# Side-chain swaps at an antibody interface with YdeE

The antibody Fv considered here covers a largely helical surface of YdeE, a predicted transcriptional regulator from the Bacteroidota/Chlorobiota group. Loops and strand residues complete the site, which mixes aromatic side chains with polar and charged ones.

Target sequence: MVVNKDKFKLVGLKLKGKTTYQNNQSGKDCGYLWQKFQTEKIFERIPEKLSDEIYAVYYDYEKDETSPFAYFIGCKVTENTVTPPGLDQLIVPAQKYQKFTARGVMPHCISETWKQIWNSDINRKFGFDFEIYDARSKDWNNAEVDIFLSITG

Starting design: VH: EVQLVQSGAEVKKPGESLKISCKGSGYISIFNLDGWVRQMPGKGLEWMGYIAIDVGGIRYSEKFKVQVTISADKSISTAYLQWSSLKASDTAMYYCARIIYYPPRGLGEVVWGQGTLVTVSS VL: DIVMTQTPLSLSVTPGQPASISCRSSQSLVKPSGITYLHWYLQKPGQSPQLLIYEVSNRASGVPDRFSGSGSGTDFTLKISRVEAEDVGVYYCMQDFQGSHTFGQGTKVEIK

Modelled complex:
């Protein structure tokens, strides 16, 4: 399903430096950021959240999925929200997306959906791509996780 | 460097309760599963169940669903396997394993504890 | 539960010779994505199990290239191109296709 979204603001944590899928580096780096997000109770520290949705964002690709990229975990906030000390912000620009819903047993369903994306003929923009974790992701026997993949016209 | 350290060997009598532990070092994320595997003397491996420590999701093998309780303490990165009333047939080696997924890529690593020998005899 | 059947259950190999272990699942382990949920473990004598091959053919970190996995659907094979003394132990296939995990019976590999 193709969806247009306007610009929005997230507050959360940026991964320091870029990561890559090569040699499982992104699993370690992104896993570390998730651990930090949870152990430091970042969710509770984000002000003016527009919802309880948690965004995991892949952005600043150097070229494509085989190249380094940046990673961010956070929540959507109002544009005027002041970012607290020790937290980061990310502005996701207006983009066109193809929406996918990963369905099934966690965490397999996420990997299966990304594999389909990588094997597809989708005209990826390699802008800002993200996963949204909400109440539907908590039932690991039957989860749903929305994935928004930035695309060109 | 993820390492899993299990609690020490146990000698118990039938009818006693028992709770064994598996403590992880290194990172934990929503993509990690901690599982329990039984190996009866001279037998193969049997998966018992797993827990996603970070989010609390639990899945049991149908064989073990009513025989044991799997739980965790997220704050100390520790998973538990518990019996309310042990039987002699529970005599076995019990391993924990941390299954590490590297989304979006998939399964990346499995790290095993050293095992906990449980002996149940009168 | 998905039943995993290994053949042979025991294998005695001259050092330096190849070994081959078959694993059959009671149903397909392939998801529409193309991901196949079949893995191989080795338990050396007196040790905890260790991951050897994941998703049919991917070697785990530190696993020598003399180990290879192949197969599709319900039929899978683990090959060791030249068996070494350190390769003795029990090899298990394992599936994690849909919410449950099951191991094969194990194949004991020995040096003759």
């Amino acid at each position: 399903m193709v969806v247009n979204k306007d610009k929005f603001k997230l507050v959360g944590l940026k991964l320091k430096g870029k990561t890559t899928y090569q040699n499982n580096q992104s699993g370690k780096d992104c896993g570390y950021l998730w651990q930090k997000f949870q152990t430091e109770k970042i969710f509770e520290r984000i002000p003016e959240k527009l919802s309880d949705e948690i965004y995991a964002v892949y952005y600043d690709y150097e070229k494509d999925e085989t190249s380094p990229f940046a990673y961010f975990i956070g929540c959507k906030v109002t544009e005027n929200t002041v970012t607290p000390p020790g937290l980061d912000q990310l502005i996701v620009p207006a983009q066109k997306y193809q929406k996918f819903t990963a369905r099934g047993v966690m965490p397999h369903c996420i990997s299966e959906t990304w594999k389909q994306i990588w094997n597809s003929d989708i005209n990826r923009k390699f802008g800002f791509d993200f996963e949204i974790y909400d109440a539907r992701s908590k039932d690991w026997n039957n989860a749903e996780v929305d994935i928004f993949l930035s695309i060109t016209g | 460097e993820v390492q899993l350290v299990q609690s020490g060997a146990e000698v118990k009598k039938p009818g006693e309760s028992l709770k064994i532990s598996c403590k992880g070092s290194g990172y934990i994320s929503i993509f990690n599963l901690d599982g329990w595997v039984r190996q009866m003397p001279g037998k193969g491996l049997e998966w018992m169940g797993y827990i996603a420590i970070d989010v609390g999701g639990i899945r049991y093998s149908e064989k073990f669903k009513v025989q044991v309780t799997i739980s965790a303490d997220k704050s100390i990165s520790t998973a538990y396997l518990q019996w309310s009333s042990l039987k002699a047939s529970d005599t076995a080696m019990y391993y924990c394993a941390r299954i590490i997924y590297y989304p979006p890529r998939g399964l990346g690593e499995v790290v095993w504890g050293q095992g906990t020998l449980v002996t149940v005899s009168s | 539960d998905i039943v995993m059947t290994q053949t042979p259950l025991s294998l005695s190999v001259t050092p330096g010779q190849p070994a081959s272990i078959s694993c059959r699942s009671s149903q397909s382990l392939v998801k529409p994505s193309g991901i196949t949920y079949l893995h191989w473990y080795l338990q050396k004598p007196g040790q905890s199990p260790q991951l050897l091959i994941y998703e049919v053919s991917n070697r785990a970190s530190g696993v020598p290239d003399r180990f290879s996995g192949s197969g599709s659907g319900t039929d899978f094979t683990l090959k060791i191109s030249r068996v070494e003394a350190e390769d003795v132990g029990v090899y298990y296939c394992m599936q994690d296709f849909q919410g449950s995990h099951t191991f094969g019976q194990g194949t004991k590999v020995e040096i003759k």

Binder residues are marked HC (heavy chain) or LC (light chain), and unmarked residues belong to the target. Numbering is sequential along each chain. All structures and outcomes are computed, and none has been confirmed by experiment. Each variant is built on the working design, the best so far, and compared with it.

## HC S29->Y / HC I30->V

In CDR-H1, HC S29 grazes G31 and W34, while HC I30 rests against W34 and Y133. Incorporating tyrosine and valine, respectively, is predicted to reduce affinity. The tyrosine meets Q35, and the valine keeps W34 but trades Y133 for Q38. Poorer aromatic packing may be responsible, although neither swap is isolated.

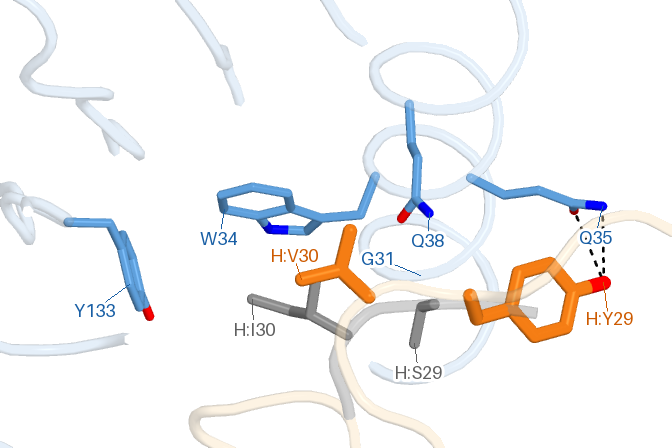
HC S29->Y / HC I30->V beside W34, Q35 and Y133, with old side chains gray, new ones orange and target residues blue. The close-ups each come from a single predicted structure, whose polar contacts are dashed; the text goes by what most predictions agree on, which may be fewer bonds.

## HC Y101->L / HC R105->W

In CDR-H3, HC Y101 lies against P107 and H108, and HC R105 brushes N24, S111 and W118. The predicted effect of these swaps on binding is a reduction. The variant cannot be placed reliably on the target, so its contacts offer no explanation.

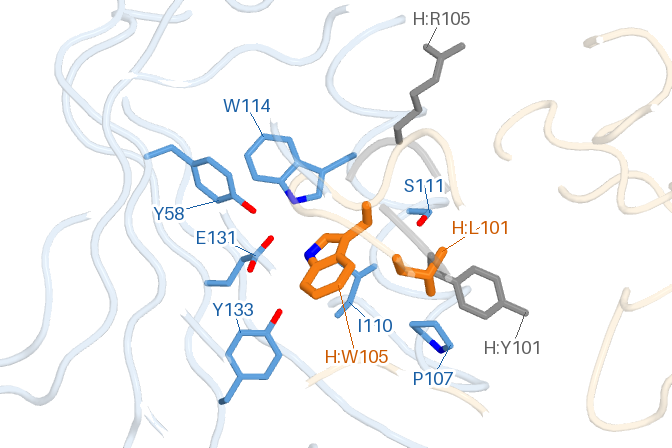
HC Y101->L / HC R105->W, overlaid on the working design's pose, near P107, I110, S111 and W114.

## HC Y50->H / LC F97->L

HC Y50 in CDR-H2 just reaches V105 and M106, and LC F97 in CDR-L3 skims H108. The computed verdict is roughly neutral for binding, and the working design stands. The histidine has no consistent partner, while the leucine still skims H108, suggesting that neither original ring contributes much.

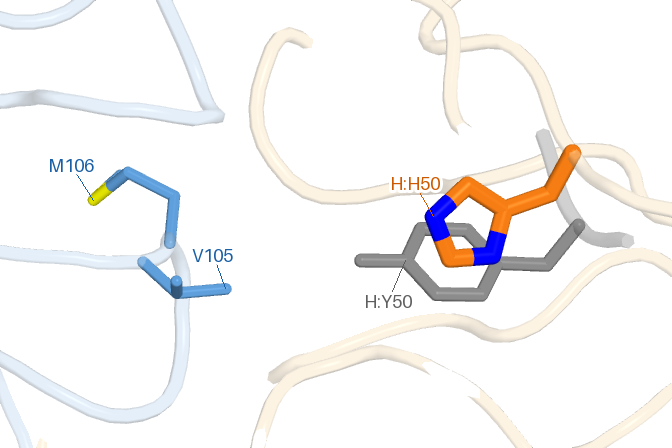
HC Y50->H beside V105 and M106.

## HC Y101->L / LC S33->H

Leucine again replaces the ring covering P107 and H108, and histidine replaces a CDR-L1 serine lying against E112 and Q116. Incorporating both is expected to lower affinity. The histidine keeps the serine's partners, but the leucine retains only P107, and LC I35 leaves S111. These losses may outweigh new contacts with Q35 and I110 elsewhere.

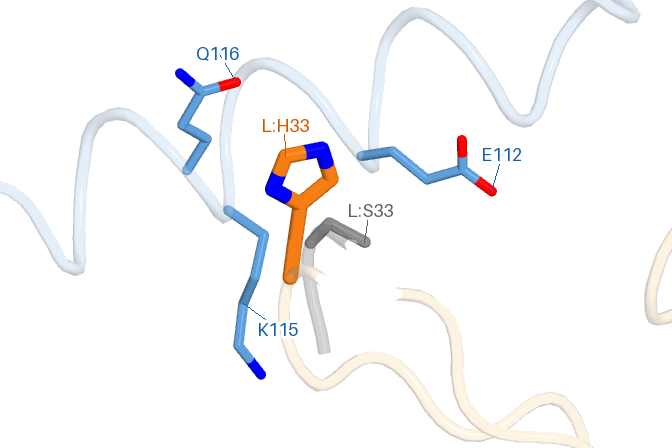
LC S33->H beside E112, K115 and Q116.

## HC R59->E / LC Y37->N

HC R59 in CDR-H2 hydrogen-bonds to N141. LC Y37 in CDR-L1 sits against H108 and E112, hydrogen-bonding to the latter. The modelled effect of replacing both is a large reduction in binding. No dependable pose emerges, so loss of those bonds is only a possible cause.

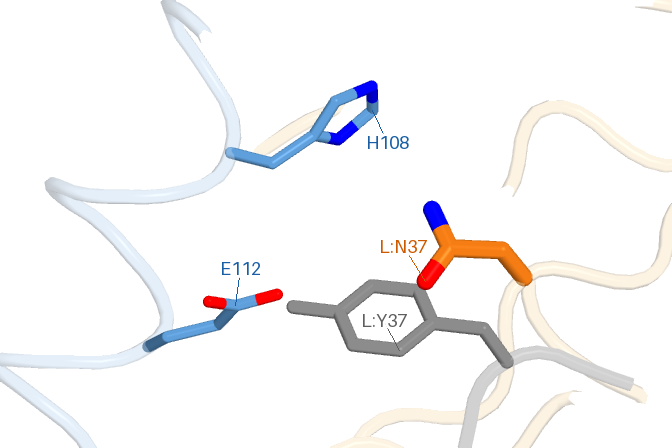
LC Y37->N with H108 and E112.

## HC G56->S / HC Y101->F

HC G56 in CDR-H2 has no regular partner, whereas HC Y101 covers P107 and H108. The pair is predicted to be about neutral for binding and is not retained. The serine grazes K138, D139 and W140, and the phenylalanine contacts P107 and I110. The tyrosine hydroxyl appears dispensable in this setting.

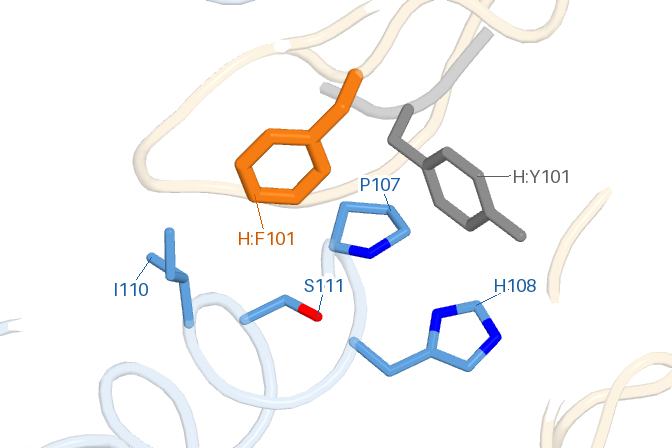
HC Y101->F among P107, H108, I110 and S111.

## HC I28->T / LC Q98->D

Both positions are peripheral: HC I28 in CDR-H1 brushes Q35, and LC Q98 in CDR-L3 brushes V105. Incorporating threonine and aspartate is predicted to boost affinity, and both enter the working design. Their own contacts remain faint, but backbone hydrogen bonds appear from HC G26 to Q35 and from HC P104 to S111. The benefit may therefore come indirectly, through better seating of the loops.

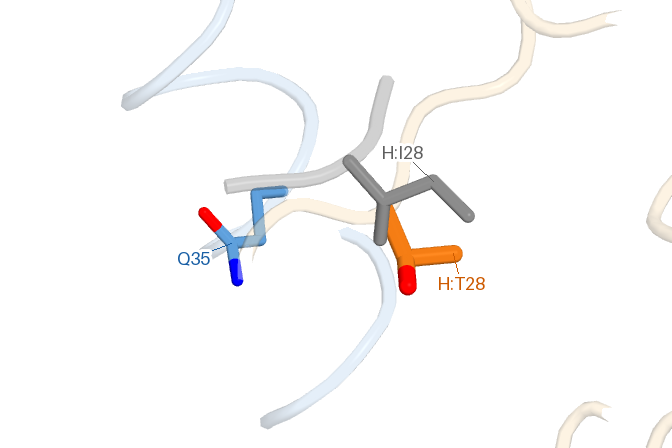
HC I28->T next to Q35.

## HC Y102->I / HC G106->S

Within CDR-H3, HC Y102 now rests on N24 and G27, and the HC G106 backbone hydrogen-bonds to S111. Judged against the working design, the computed effect on binding is a reduction. Isoleucine keeps the tyrosine's partners, while serine bonds to N24 instead of S111. Losing either the broad ring or glycine's backbone freedom could account for the cost.

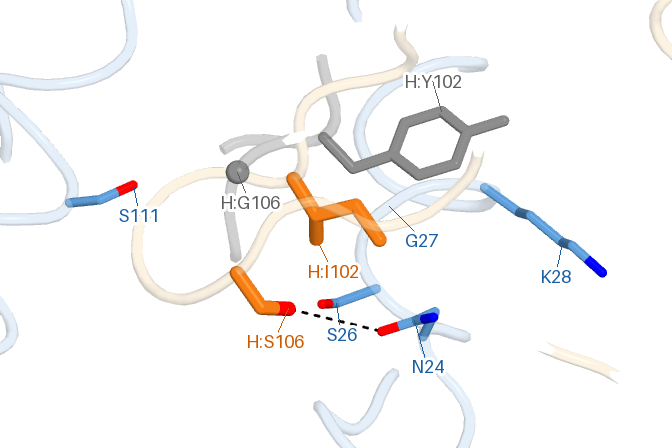
HC Y102->I / HC G106->S near N24, G27, K28 and S111.

## HC S29->K / HC P103->A

HC S29 lightly contacts W34 and Q38, and HC P103 in CDR-H3 leans on I110. The predicted verdict on lysine and alanine here is strongly destabilizing for binding. The pose is too uncertain to interpret, although an added charge and a smaller nonpolar surface are both plausible liabilities.

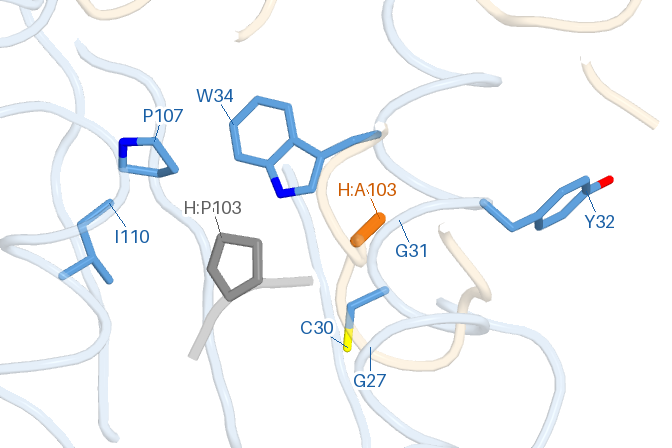
HC P103->A, overlaid on the working design's pose, near W34, P107 and I110.

## HC Y101->E / LC Y37->T

These two tyrosines share H108, with HC Y101 also covering P107 and LC Y37 bonding to E112. Incorporating glutamate and threonine is expected to reduce affinity sharply. The glutamate keeps its neighbors and hydrogen-bonds to H108 and S111, but the threonine makes no lasting contact. Backbone bonds from HC P104 to S111 and LC D96 to H108 also disappear. New polar bonds apparently cannot make up for what the rings provide.

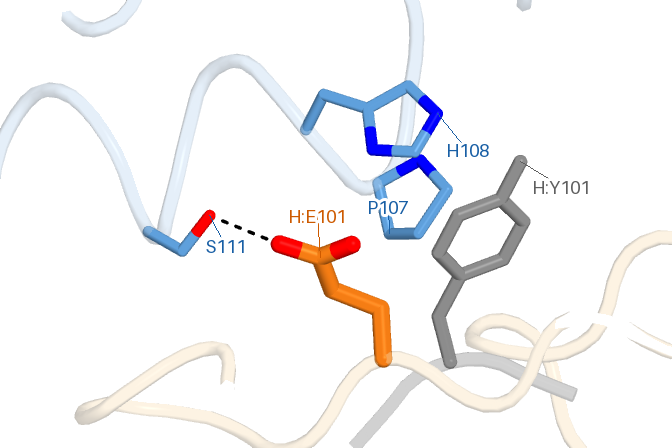
HC Y101->E with P107, H108 and S111.

## HC A52->L / LC G34->L

Leucine replaces two small residues: HC A52 in CDR-H2, against W140, and LC G34 in CDR-L1, just within reach of K115. The predicted effect on binding is a large reduction. HC L52 still meets W140, LC L34 finds no steady partner, and the backbone bonds from HC G26 to Q35 and HC P104 to S111 are lost. Extra bulk at either site may disturb the overall fit.

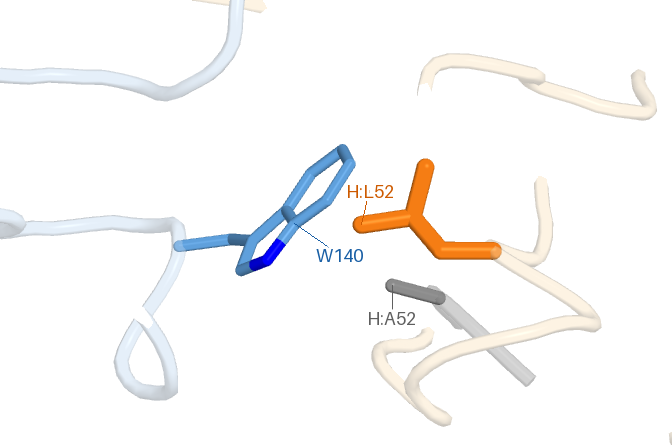
HC A52->L next to W140.

## LC I35->Y / LC Y37->D

In CDR-L1, LC I35 nestles among S111, E112 and K115, while LC Y37 engages H108 and E112. This pair is computed to be strongly destabilizing for binding. Neither new residue holds a contact, the pose shifts, and hydrogen bonds to Q35 and N141 vanish. Aspartate may be repelled by E112, and tyrosine may fit poorly in the isoleucine's space.

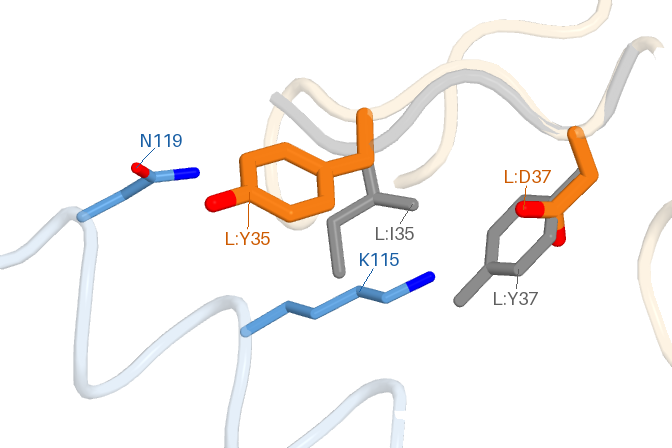
LC I35->Y / LC Y37->D near K115 and N119, with the previous binder overlaid on the variant's pose.

## HC S29->Y / HC G57->S

HC S29 only skims W34 and Q38, and HC G57 in CDR-H2 has no consistent partner. Incorporating tyrosine and serine is predicted to boost affinity, and both are carried forward. The tyrosine lies along G27, C30 and G31, where glycines leave room for a ring. The serine contacts W140 and hydrogen-bonds to its backbone. Meanwhile, HC F31 trades W34 for W140, HC T28 takes over the backbone bond to Q35, and HC R59 loses its bond to N141. The same tyrosine fares worse alongside HC I30->V, so the accompanying swaps probably matter.

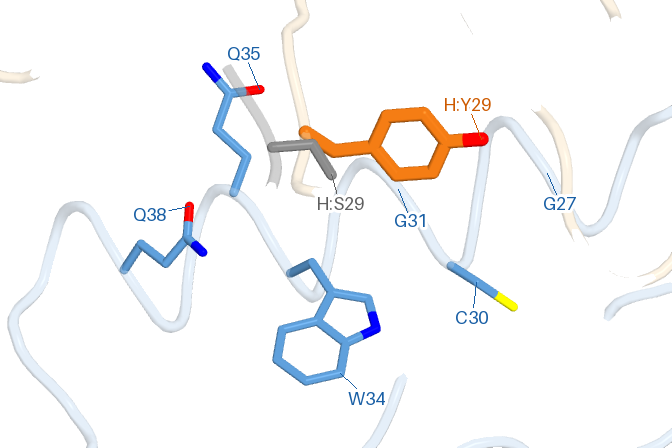
HC S29->Y beside G27, C30, G31 and W34.

## HC R59->Y / HC Y101->F

HC R59 still rests against N141, and HC Y101 against P107 and H108. The modelled effect on binding is a large reduction. HC Y59 scarcely reaches N141, and HC F101 keeps only P107. Because phenylalanine is tolerated alongside HC G56->S, suspicion falls on the arginine swap, although the working design has since changed.

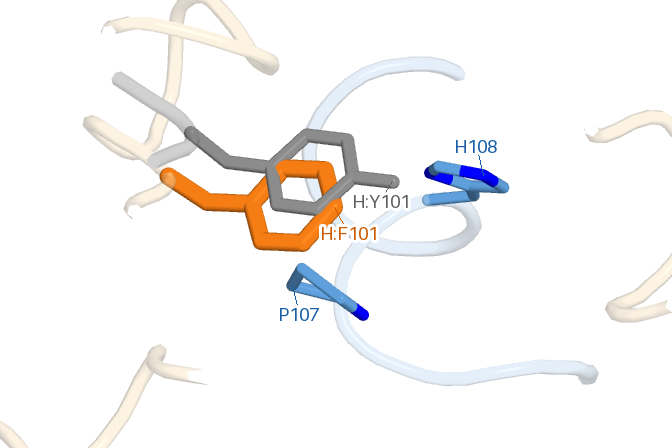
HC Y101->F beside P107 and H108.

## HC R105->L / LC K31->H

HC R105 now lies against Y21, and LC K31 in CDR-L1 against E112. The computed verdict on exchanging these basic residues is destabilizing for binding. Leucine contacts Y21 and W118, and histidine hydrogen-bonds to E112, but HC P104 loses its backbone bond to S111. That loss, or weaker charge attraction to E112, may outweigh the added contacts.

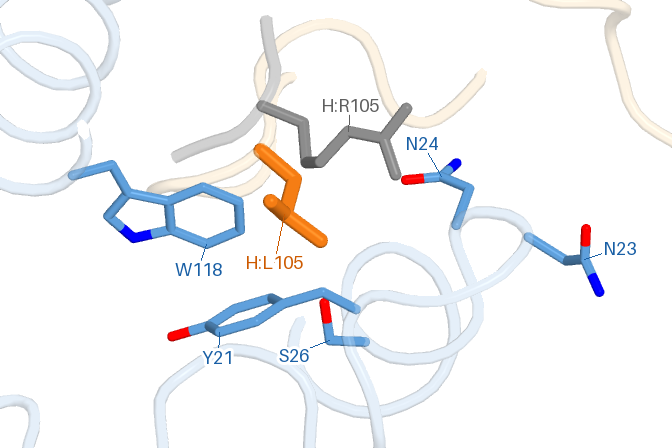
HC R105->L among Y21, N24 and W118.

## HC N32->S / HC P103->L

HC N32 in CDR-H1 grazes W140, and HC P103 now sits only loosely by P107, I110 and S111. Incorporating serine and leucine is expected to raise affinity, and both join the working design. The serine remains marginal, while the leucine settles against P107 and I110 and HC F31 regains W34. Fuller hydrophobic packing is a plausible reason, although the serine's share cannot be separated.

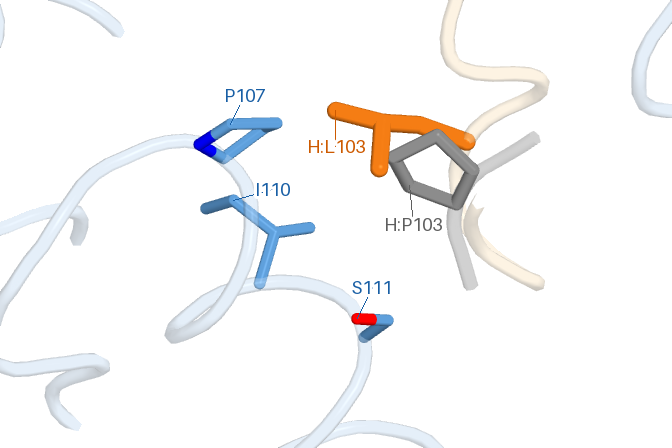
HC P103->L with P107, I110 and S111.

## What the YdeE surface favors

The best design overall carries HC I28->T / HC S29->Y / HC N32->S / HC G57->S / HC P103->L / LC Q98->D. Its interface is modelled with confidence, and its predicted binding is far better than that of the starting design.

Final design: VH: EVQLVQSGAEVKKPGESLKISCKGSGYTYIFSLDGWVRQMPGKGLEWMGYIAIDVGSIRYSEKFKVQVTISADKSISTAYLQWSSLKASDTAMYYCARIIYYLPRGLGEVVWGQGTLVTVSS VL: DIVMTQTPLSLSVTPGQPASISCRSSQSLVKPSGITYLHWYLQKPGQSPQLLIYEVSNRASGVPDRFSGSGSGTDFTLKISRVEAEDVGVYYCMQDFDGSHTFGQGTKVEIK

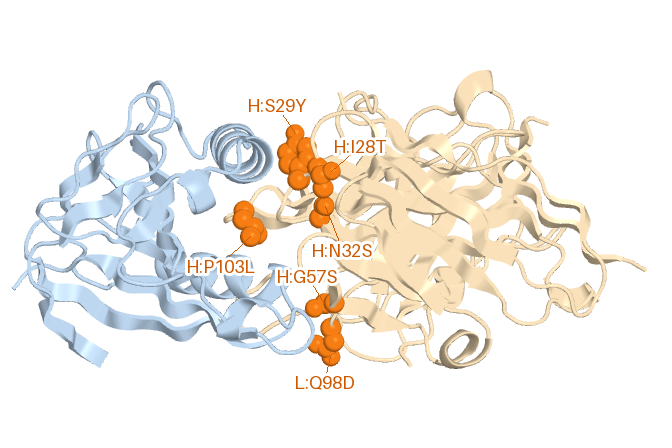
The whole final complex, with the target pale blue, the binder pale orange and side chains that differ from the start as orange spheres.

Since all swaps come in pairs, preferences at single positions remain inferences. In CDR-H3, the predictions favor an aromatic ring at HC 101 over P107 and H108, tyrosine at HC 102 by G27 and K28, and leucine at HC 103 against P107 and I110. HC P104, never varied, sits among Y21, Y58, W114 and W118. In CDR-H1, they favor tyrosine at HC 29 over G31, with hydrophobic HC I30 and HC F31 on W34.

Around W140 and N141, the preferred arrangement is a small residue at HC 52, a hydrogen-bonding serine at HC 57 and arginine at HC 59. Around E112, it combines a salt bridge from LC K31, aliphatic packing from LC I35, and the ring and hydroxyl of LC Y37.

The predictions disfavor variants with short polar residues at LC 37, nonaromatic residues at HC 101, or added bulk at HC 52 and LC 34 together. Extra hydrogen bonds do not appear to compensate when established packing is lost.